# Editing a minibinder against small ribosomal subunit protein bS18

The target is small ribosomal subunit protein bS18.

Target sequence: MARVNRKEFTAKLKAEEIDYKRLDVLSRFLTPIGKIEPARRTGASRTQQTRIVRAIKRARYLGLLPYTINDTR

Starting minibinder, 88 residues: MEELERELEEILKKKSDKYAFLSALIAAFFKWAKLVKSESELEKIGEKLRVVYLKFMERIGEAEGAEERFKHAIKYFIAEALEELAKQ

This is the structural model for those sequences.
Amino acid sequence: MARVNRKEFTAKLKAEEIDYKRLDVLSRFLTPIGKIEPARRTGASRTQQTRIVRAIKRARYLGLLPYTINDTR
Amino acid sequence: MEELERELEEILKKKSDKYAFLSALIAAFFKWAKLVKSESELEKIGEKLRVVYLKFMERIGEAEGAEERFKHAIKYFIAEALEELAKQ
Repeated sequence: MARVNRKEFTAKLKAEEIDYKRLDVLSRFLTPIGKIEPARRTGASRTQQTRIVRAIKRARYLGLLPYTINDTR
Repeated sequence: MEELERELEEILKKKSDKYAFLSALIAAFFKWAKLVKSESELEKIGEKLRVVYLKFMERIGEAEGAEERFKHAIKYFIAEALEELAKQ
């Protein structure tokens, strides 16, 4: 199942891999419309989620990851 | 610098996914940044990246504004690399 693979990926993720430079990693934590996936769906710990959010926001600022496409709804 | 160019062309050839390409490009920048000692050398690395970045963005139809996006990002990459040098 795709969701099992996602949680396994997150469980094996090293802290140094949660970085704005690893767009291949960070993009897995975005929905198709660019929202950040909630920790419950990805299996991210509280510490992982904080790092993921910070890294994604930095990548968005640098123009490397998209902002949410449909932000009003 | 010719090894860097070959590595960058290989990344351009092999990567079709935007985020896989960008991640590989960024990794190459910081890999080569560790081997130099000056801002001017970092800027030369950045120039080689710019050529490949623009080729990729043209290929995927995202060329509009691409040079400005690159200029924005590369200055932060150079600044981070310079910070690492200053810690030594």

All structures and binding effects here are predictions from computer-modelled interfaces, not measurements.

## Round 1: R69F

Per the model, binding after R69F moves sharply downward relative to the starting design. Binder R69, on helix 4, only grazes target L62, yet with phenylalanine there the complex cannot be modelled reliably. So light a contact does not explain the loss. The starting design remains the current lead.

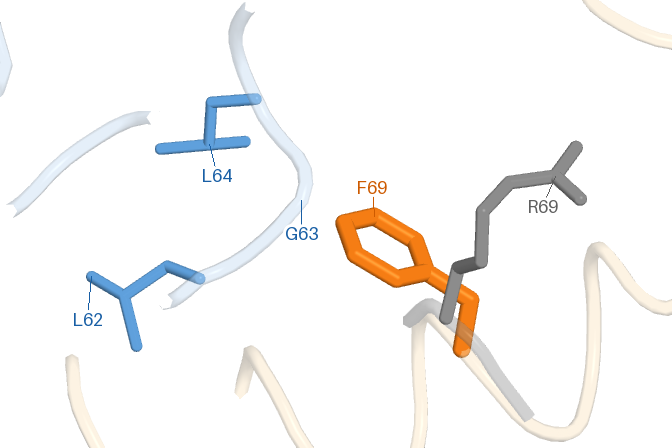
R69F, with the old side chain in gray, the new one in orange, and target L62, G63 and L64 in blue. Only one of the repeated predictions is pictured each time, with dashes for its possible hydrogen bonds; the discussion ignores those that don't recur across predictions.

## Round 2: L22V

Once L22V is introduced, the design becomes a weaker predicted binder, and the edit is dropped. On helix 2, leucine and valine both rest against target L23. Elsewhere, binder Y19 gains contact with target P66, but binder H72 loses its hydrogen bond to the target Y61 backbone. The shorter side chain may shift how the binder sits.

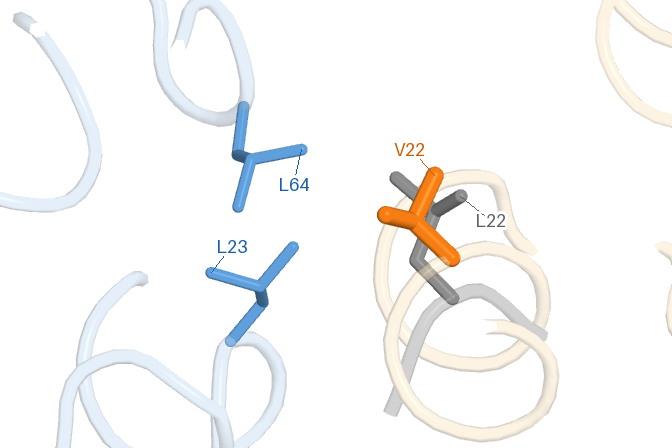
L22V beside target L23 and L64.

## Round 3: H72Y and A73S

What H72Y and A73S produce is weaker predicted binding, so neither is kept. On helix 4, the tyrosine still lies against target Y61 and L62, but its hydrogen bond to Y61 no longer goes to the backbone. The serine bonds to the target L62 backbone, where alanine only brushed L62 and L64. The altered bond or a polar group among leucines could be responsible.

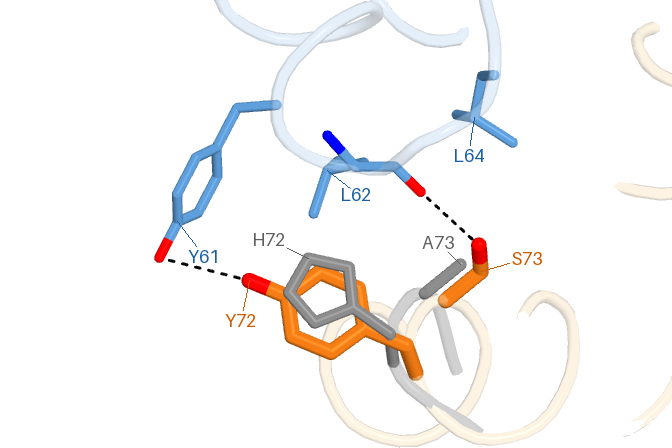
H72Y and A73S with target Y61, L62 and L64.

## Round 4: F30Y and F77I

Together, F30Y and F77I are predicted to be unfavorable for binding, and the current lead stands. The tyrosine on helix 2 keeps the contact with target K21 and adds a hydrogen bond to target Y20. On helix 4, isoleucine hardly reaches Y20, whereas phenylalanine sat against target Y20 and L64. Binder E80 also loses its salt bridge to target K21, which may outweigh the new bond.

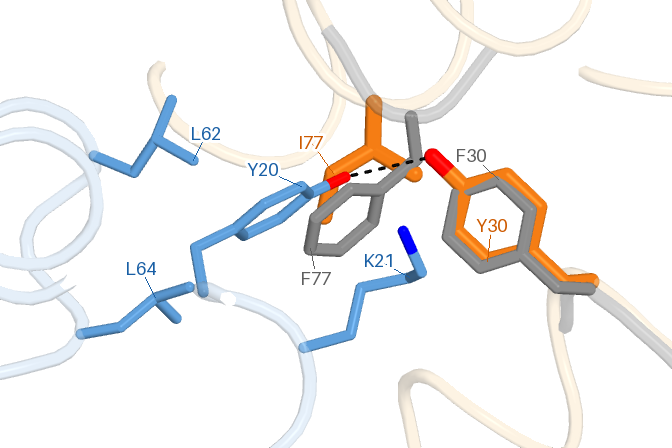
F30Y and F77I with target Y20, K21, L62 and L64.

## Round 5: A73L and E80W

Modelled binding after A73L and E80W falls far below that of the current lead, and both are discarded. No dependable bound arrangement emerges. Tryptophan cannot reproduce binder E80's network of salt bridges to target K21 and R58 and a hydrogen bond to target Y20. Leucine may also crowd target L62 and L64, though the two effects cannot be separated.

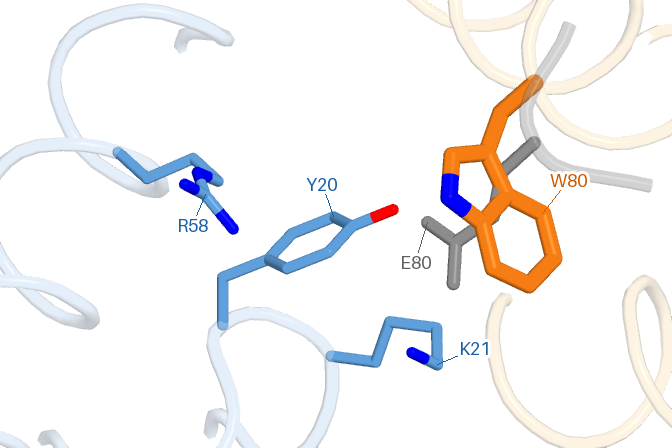
E80W among target Y20, K21 and R58.

## Round 6: S23T

With S23T introduced, the design becomes a tighter predicted binder and takes over as the current lead. Threonine, on helix 2, preserves serine's hydrogen bonds to the backbone of target L23 and D24 and to the D24 side chain. It also gains contact with target R22. Its extra methyl group probably adds packing while the hydroxyl does the same job as before.

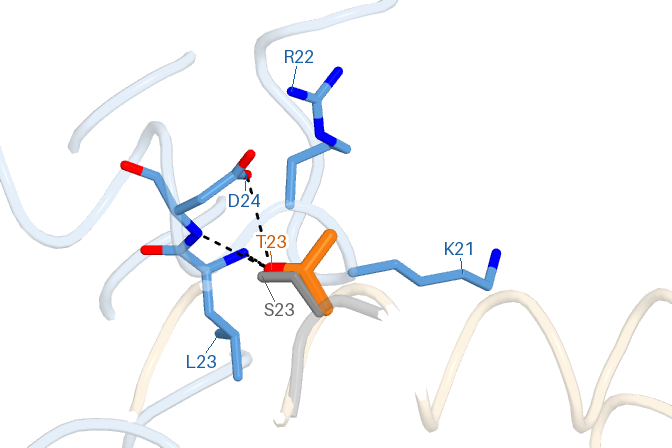
S23T alongside target K21, R22, L23 and D24.

## Round 7: I26W and R69N

What I26W and R69N produce is much weaker computed binding, so both are dropped. In the current lead, binder I26 leans on target K21, and binder R69 skims target L62 and G63. The variant cannot be placed on the target with confidence. Tryptophan may be too bulky here, but replacing R69 could also account for the result.

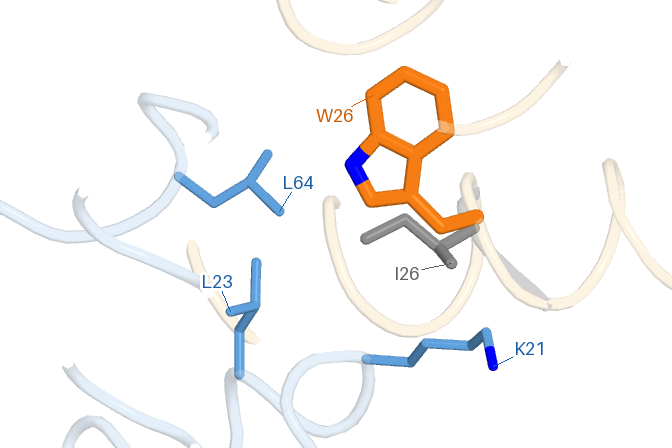
I26W, with the variant laid onto the earlier design's pose, near target K21, L23 and L64.

## Round 8: Y19N and F30L

The pair Y19N and F30L is strongly unfavorable for predicted binding and is not kept. Binder Y19, on helix 2, spans target L23, S27 and L65. Asparagine keeps L23 and hydrogen-bonds to S27 but gives up L65, while the new leucine still meets target K21. Despite some added packing elsewhere, binder Y76 loses its hold on target Y61, and binder E80 its bond to target Y20. Removing both aromatic rings may unsettle the wider interface.

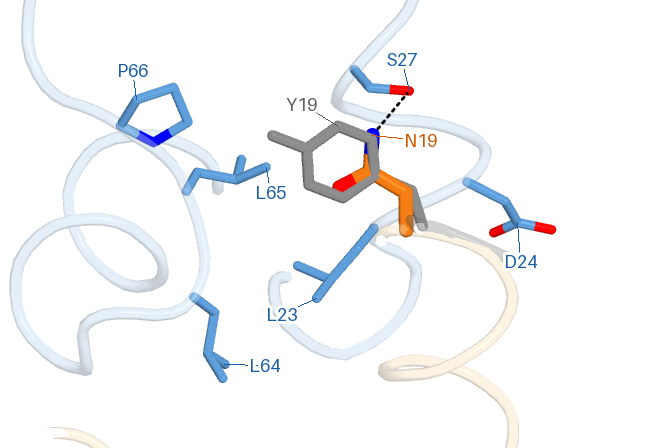
Y19N with nearby target residues, including L23, S27 and L65.

## Round 9: T23H

Per the model, binding after T23H drops steeply relative to the current lead, so threonine stays. Histidine still touches target D24 but forfeits the contact with target R22 and all of threonine's hydrogen bonds. Binder H72 and Y76 also lose their bonds to target Y61. The ring probably cannot fit where a small hydroxyl meets the target backbone.

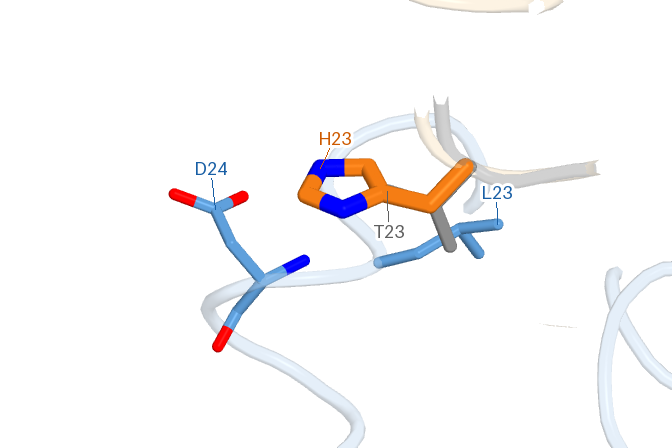
T23H, with the old binder laid onto the new pose, beside target L23 and D24.

## Round 10: H72K and F77M

Once H72K and F77M are introduced, the design becomes a far tighter binder in the model, and both join S23T in the current lead. Lysine keeps histidine's bond to the target Y61 backbone and its contact with target L62, and adds packing against Y61. Methionine only brushes target Y20, which phenylalanine pressed against.

Nearby, binder A73 now meets target L64, and binder Y76 leaves target Y61 to lie against target Y20 and hydrogen-bond to target R58. The flexible side chains may let helix 4 settle more snugly, but neither edit can be credited alone.

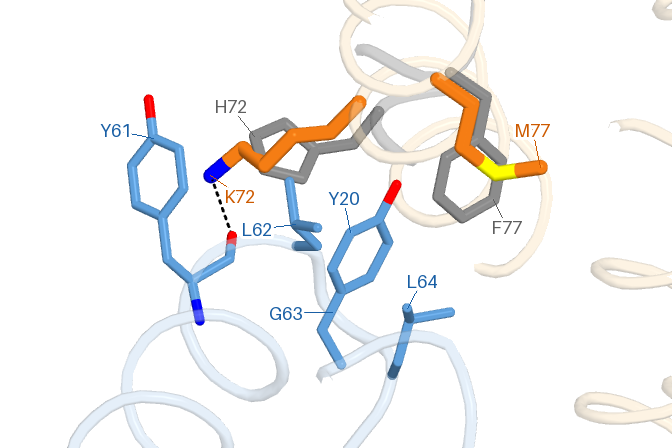
H72K and F77M with target Y20, Y61, L62, G63 and L64.

## Round 11: D17N

What D17N produces is essentially unaltered predicted binding, and it is not adopted. Neither residue at this binder loop position makes lasting contact with the target. Binder Y19 gains target P66, while binder T23 loses its contact with target R22 and its bond to the target D24 side chain, at no clear net cost.

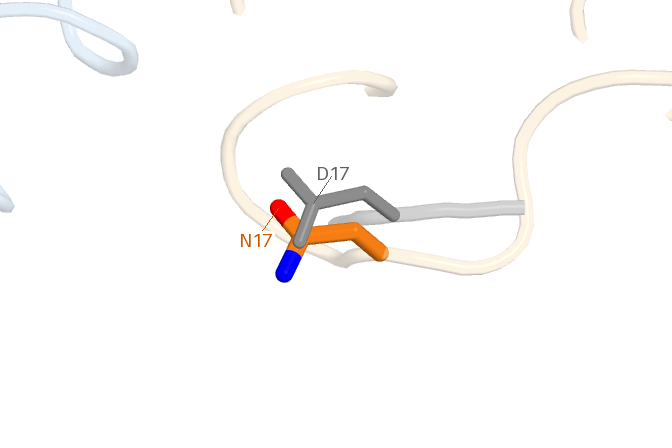
D17N, with no target residue close enough to be drawn.

## Round 12: A20R

A20R is neutral for modelled binding and is left out. Alanine at this helix 2 position has no stable target contact, and arginine merely grazes target D24. Their charges are opposite, but no salt bridge appears.

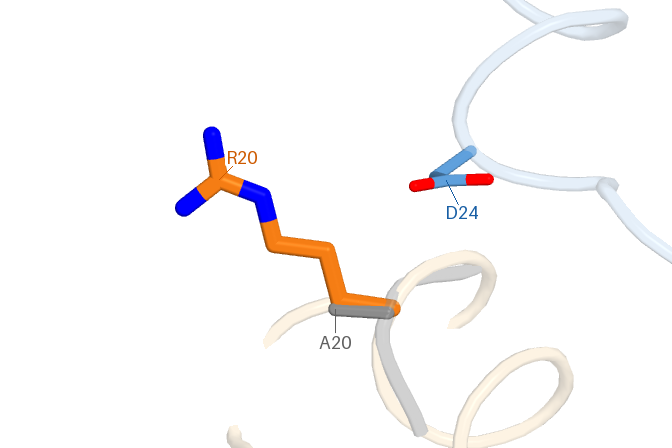
A20R near target D24.

## Round 13: L85K

Predicted binding after L85K moves neither clearly up nor down, so the current lead stands. This helix 4 position does not engage the target with either side chain, which likely explains why the added charge is tolerated.

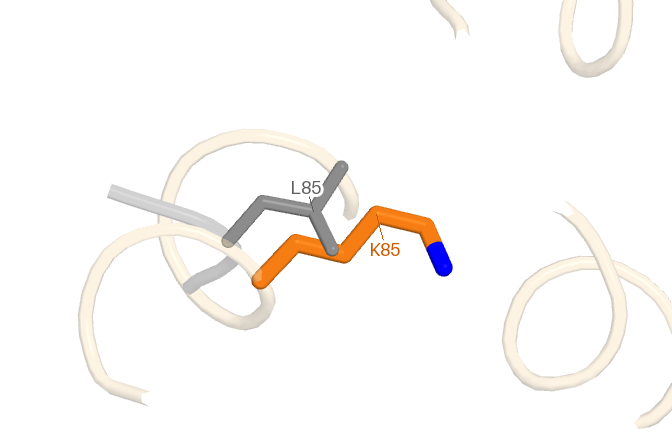
L85K, with no target residue near enough to show.

## Round 14: R69P and M77Q

With R69P and M77Q in place, the design becomes a much weaker predicted binder, and both are rejected. In the current lead, binder R69 rests on target G63 and binder M77 lightly touches target Y20. The variant yields no trustworthy complex. Proline may distort helix 4, and glutamine may be too polar for its surroundings.

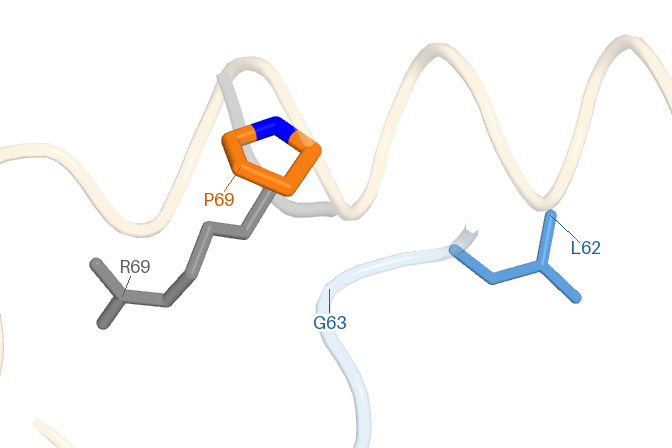
R69P, with the variant laid onto the earlier design's pose, beside target L62 and G63.

## Round 15: I26L and K72E

What I26L and K72E produce is far weaker modelled binding, so neither is carried forward. Leucine keeps target K21 and adds target Y20, but glutamate loses the target Y61 backbone bond and scarcely reaches Y61 or L62. Binder T23 and A73 also lose contacts, and binder E80 ends up near the like-charged target D19. K72E is a plausible cause, since a carboxylate cannot donate a hydrogen bond, but it is not tested alone.

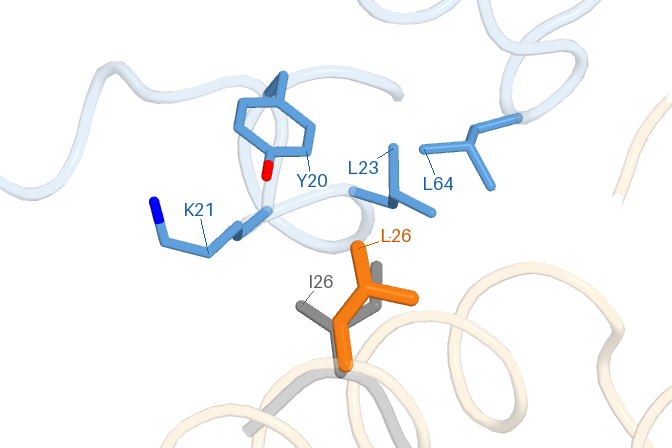
I26L with target Y20, K21, L23 and L64.

## Round 16: E84K

E84K is predicted to be neutral for binding and is not kept. Glutamate at this helix 4 position has no persistent target contact, whereas lysine brings a like charge near target K21. Binder T23 also loses its bond to the target D24 side chain. Neither change seems to matter much.

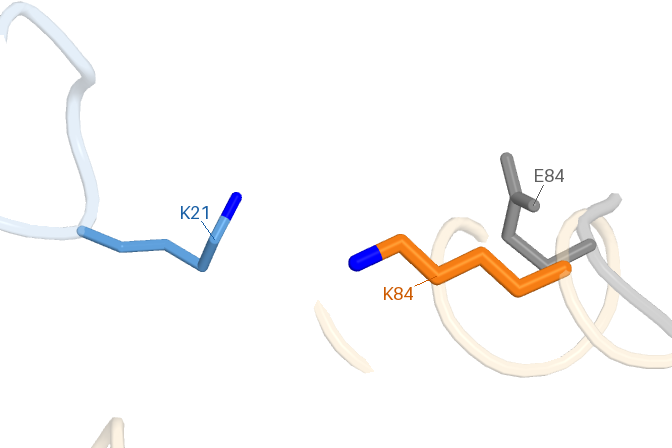
E84K near target K21.

## The final design and what bS18 wants

The best design carries S23T, H72K and F77M. It is predicted to bind far better than the start, with a confidently modelled interface.

Final sequence: MEELERELEEILKKKSDKYAFLTALIAAFFKWAKLVKSESELEKIGEKLRVVYLKFMERIGEAEGAEERFKKAIKYMIAEALEELAKQ

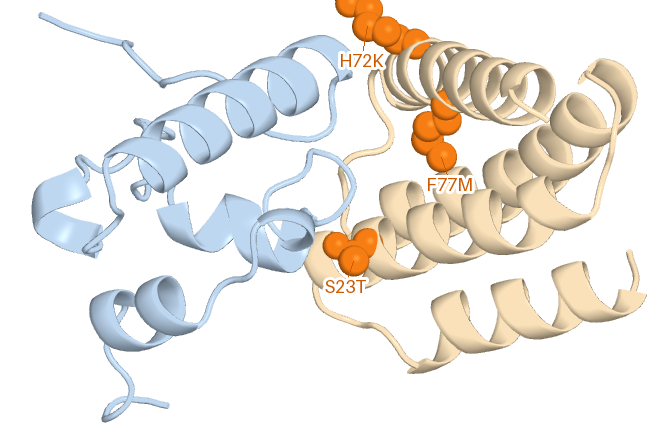
The final complex, with the target in pale blue, the binder in pale orange and side chains that differ from the start as orange spheres.

On binder helix 2, the predictions favor a small hydroxyl side chain at position 23, preferably threonine, bonded to the backbone of target L23 and D24. Its bond to the D24 side chain appears less important. Around it, they favor binder Y19 and L22 against target L23, and the hydrophobic binder I26 and F30 along target K21.

On helix 4, they favor a donor at position 72 that reaches the target Y61 backbone, with lysine doing best when paired with methionine at 77. The best design also keeps R69 against target G63, a small A73 against target L64, an aromatic Y76 among target Y20, R58 and L62, and an acidic E80 bonded to target Y20 and K21.

The predictions argue against valine at binder position 22, histidine at 23 and phenylalanine at 69. Paired edits suggest, less certainly, avoiding other replacements of R69, added bulk at 26, 73 or 80, smaller side chains at 19 and 30, and negative charge at 72.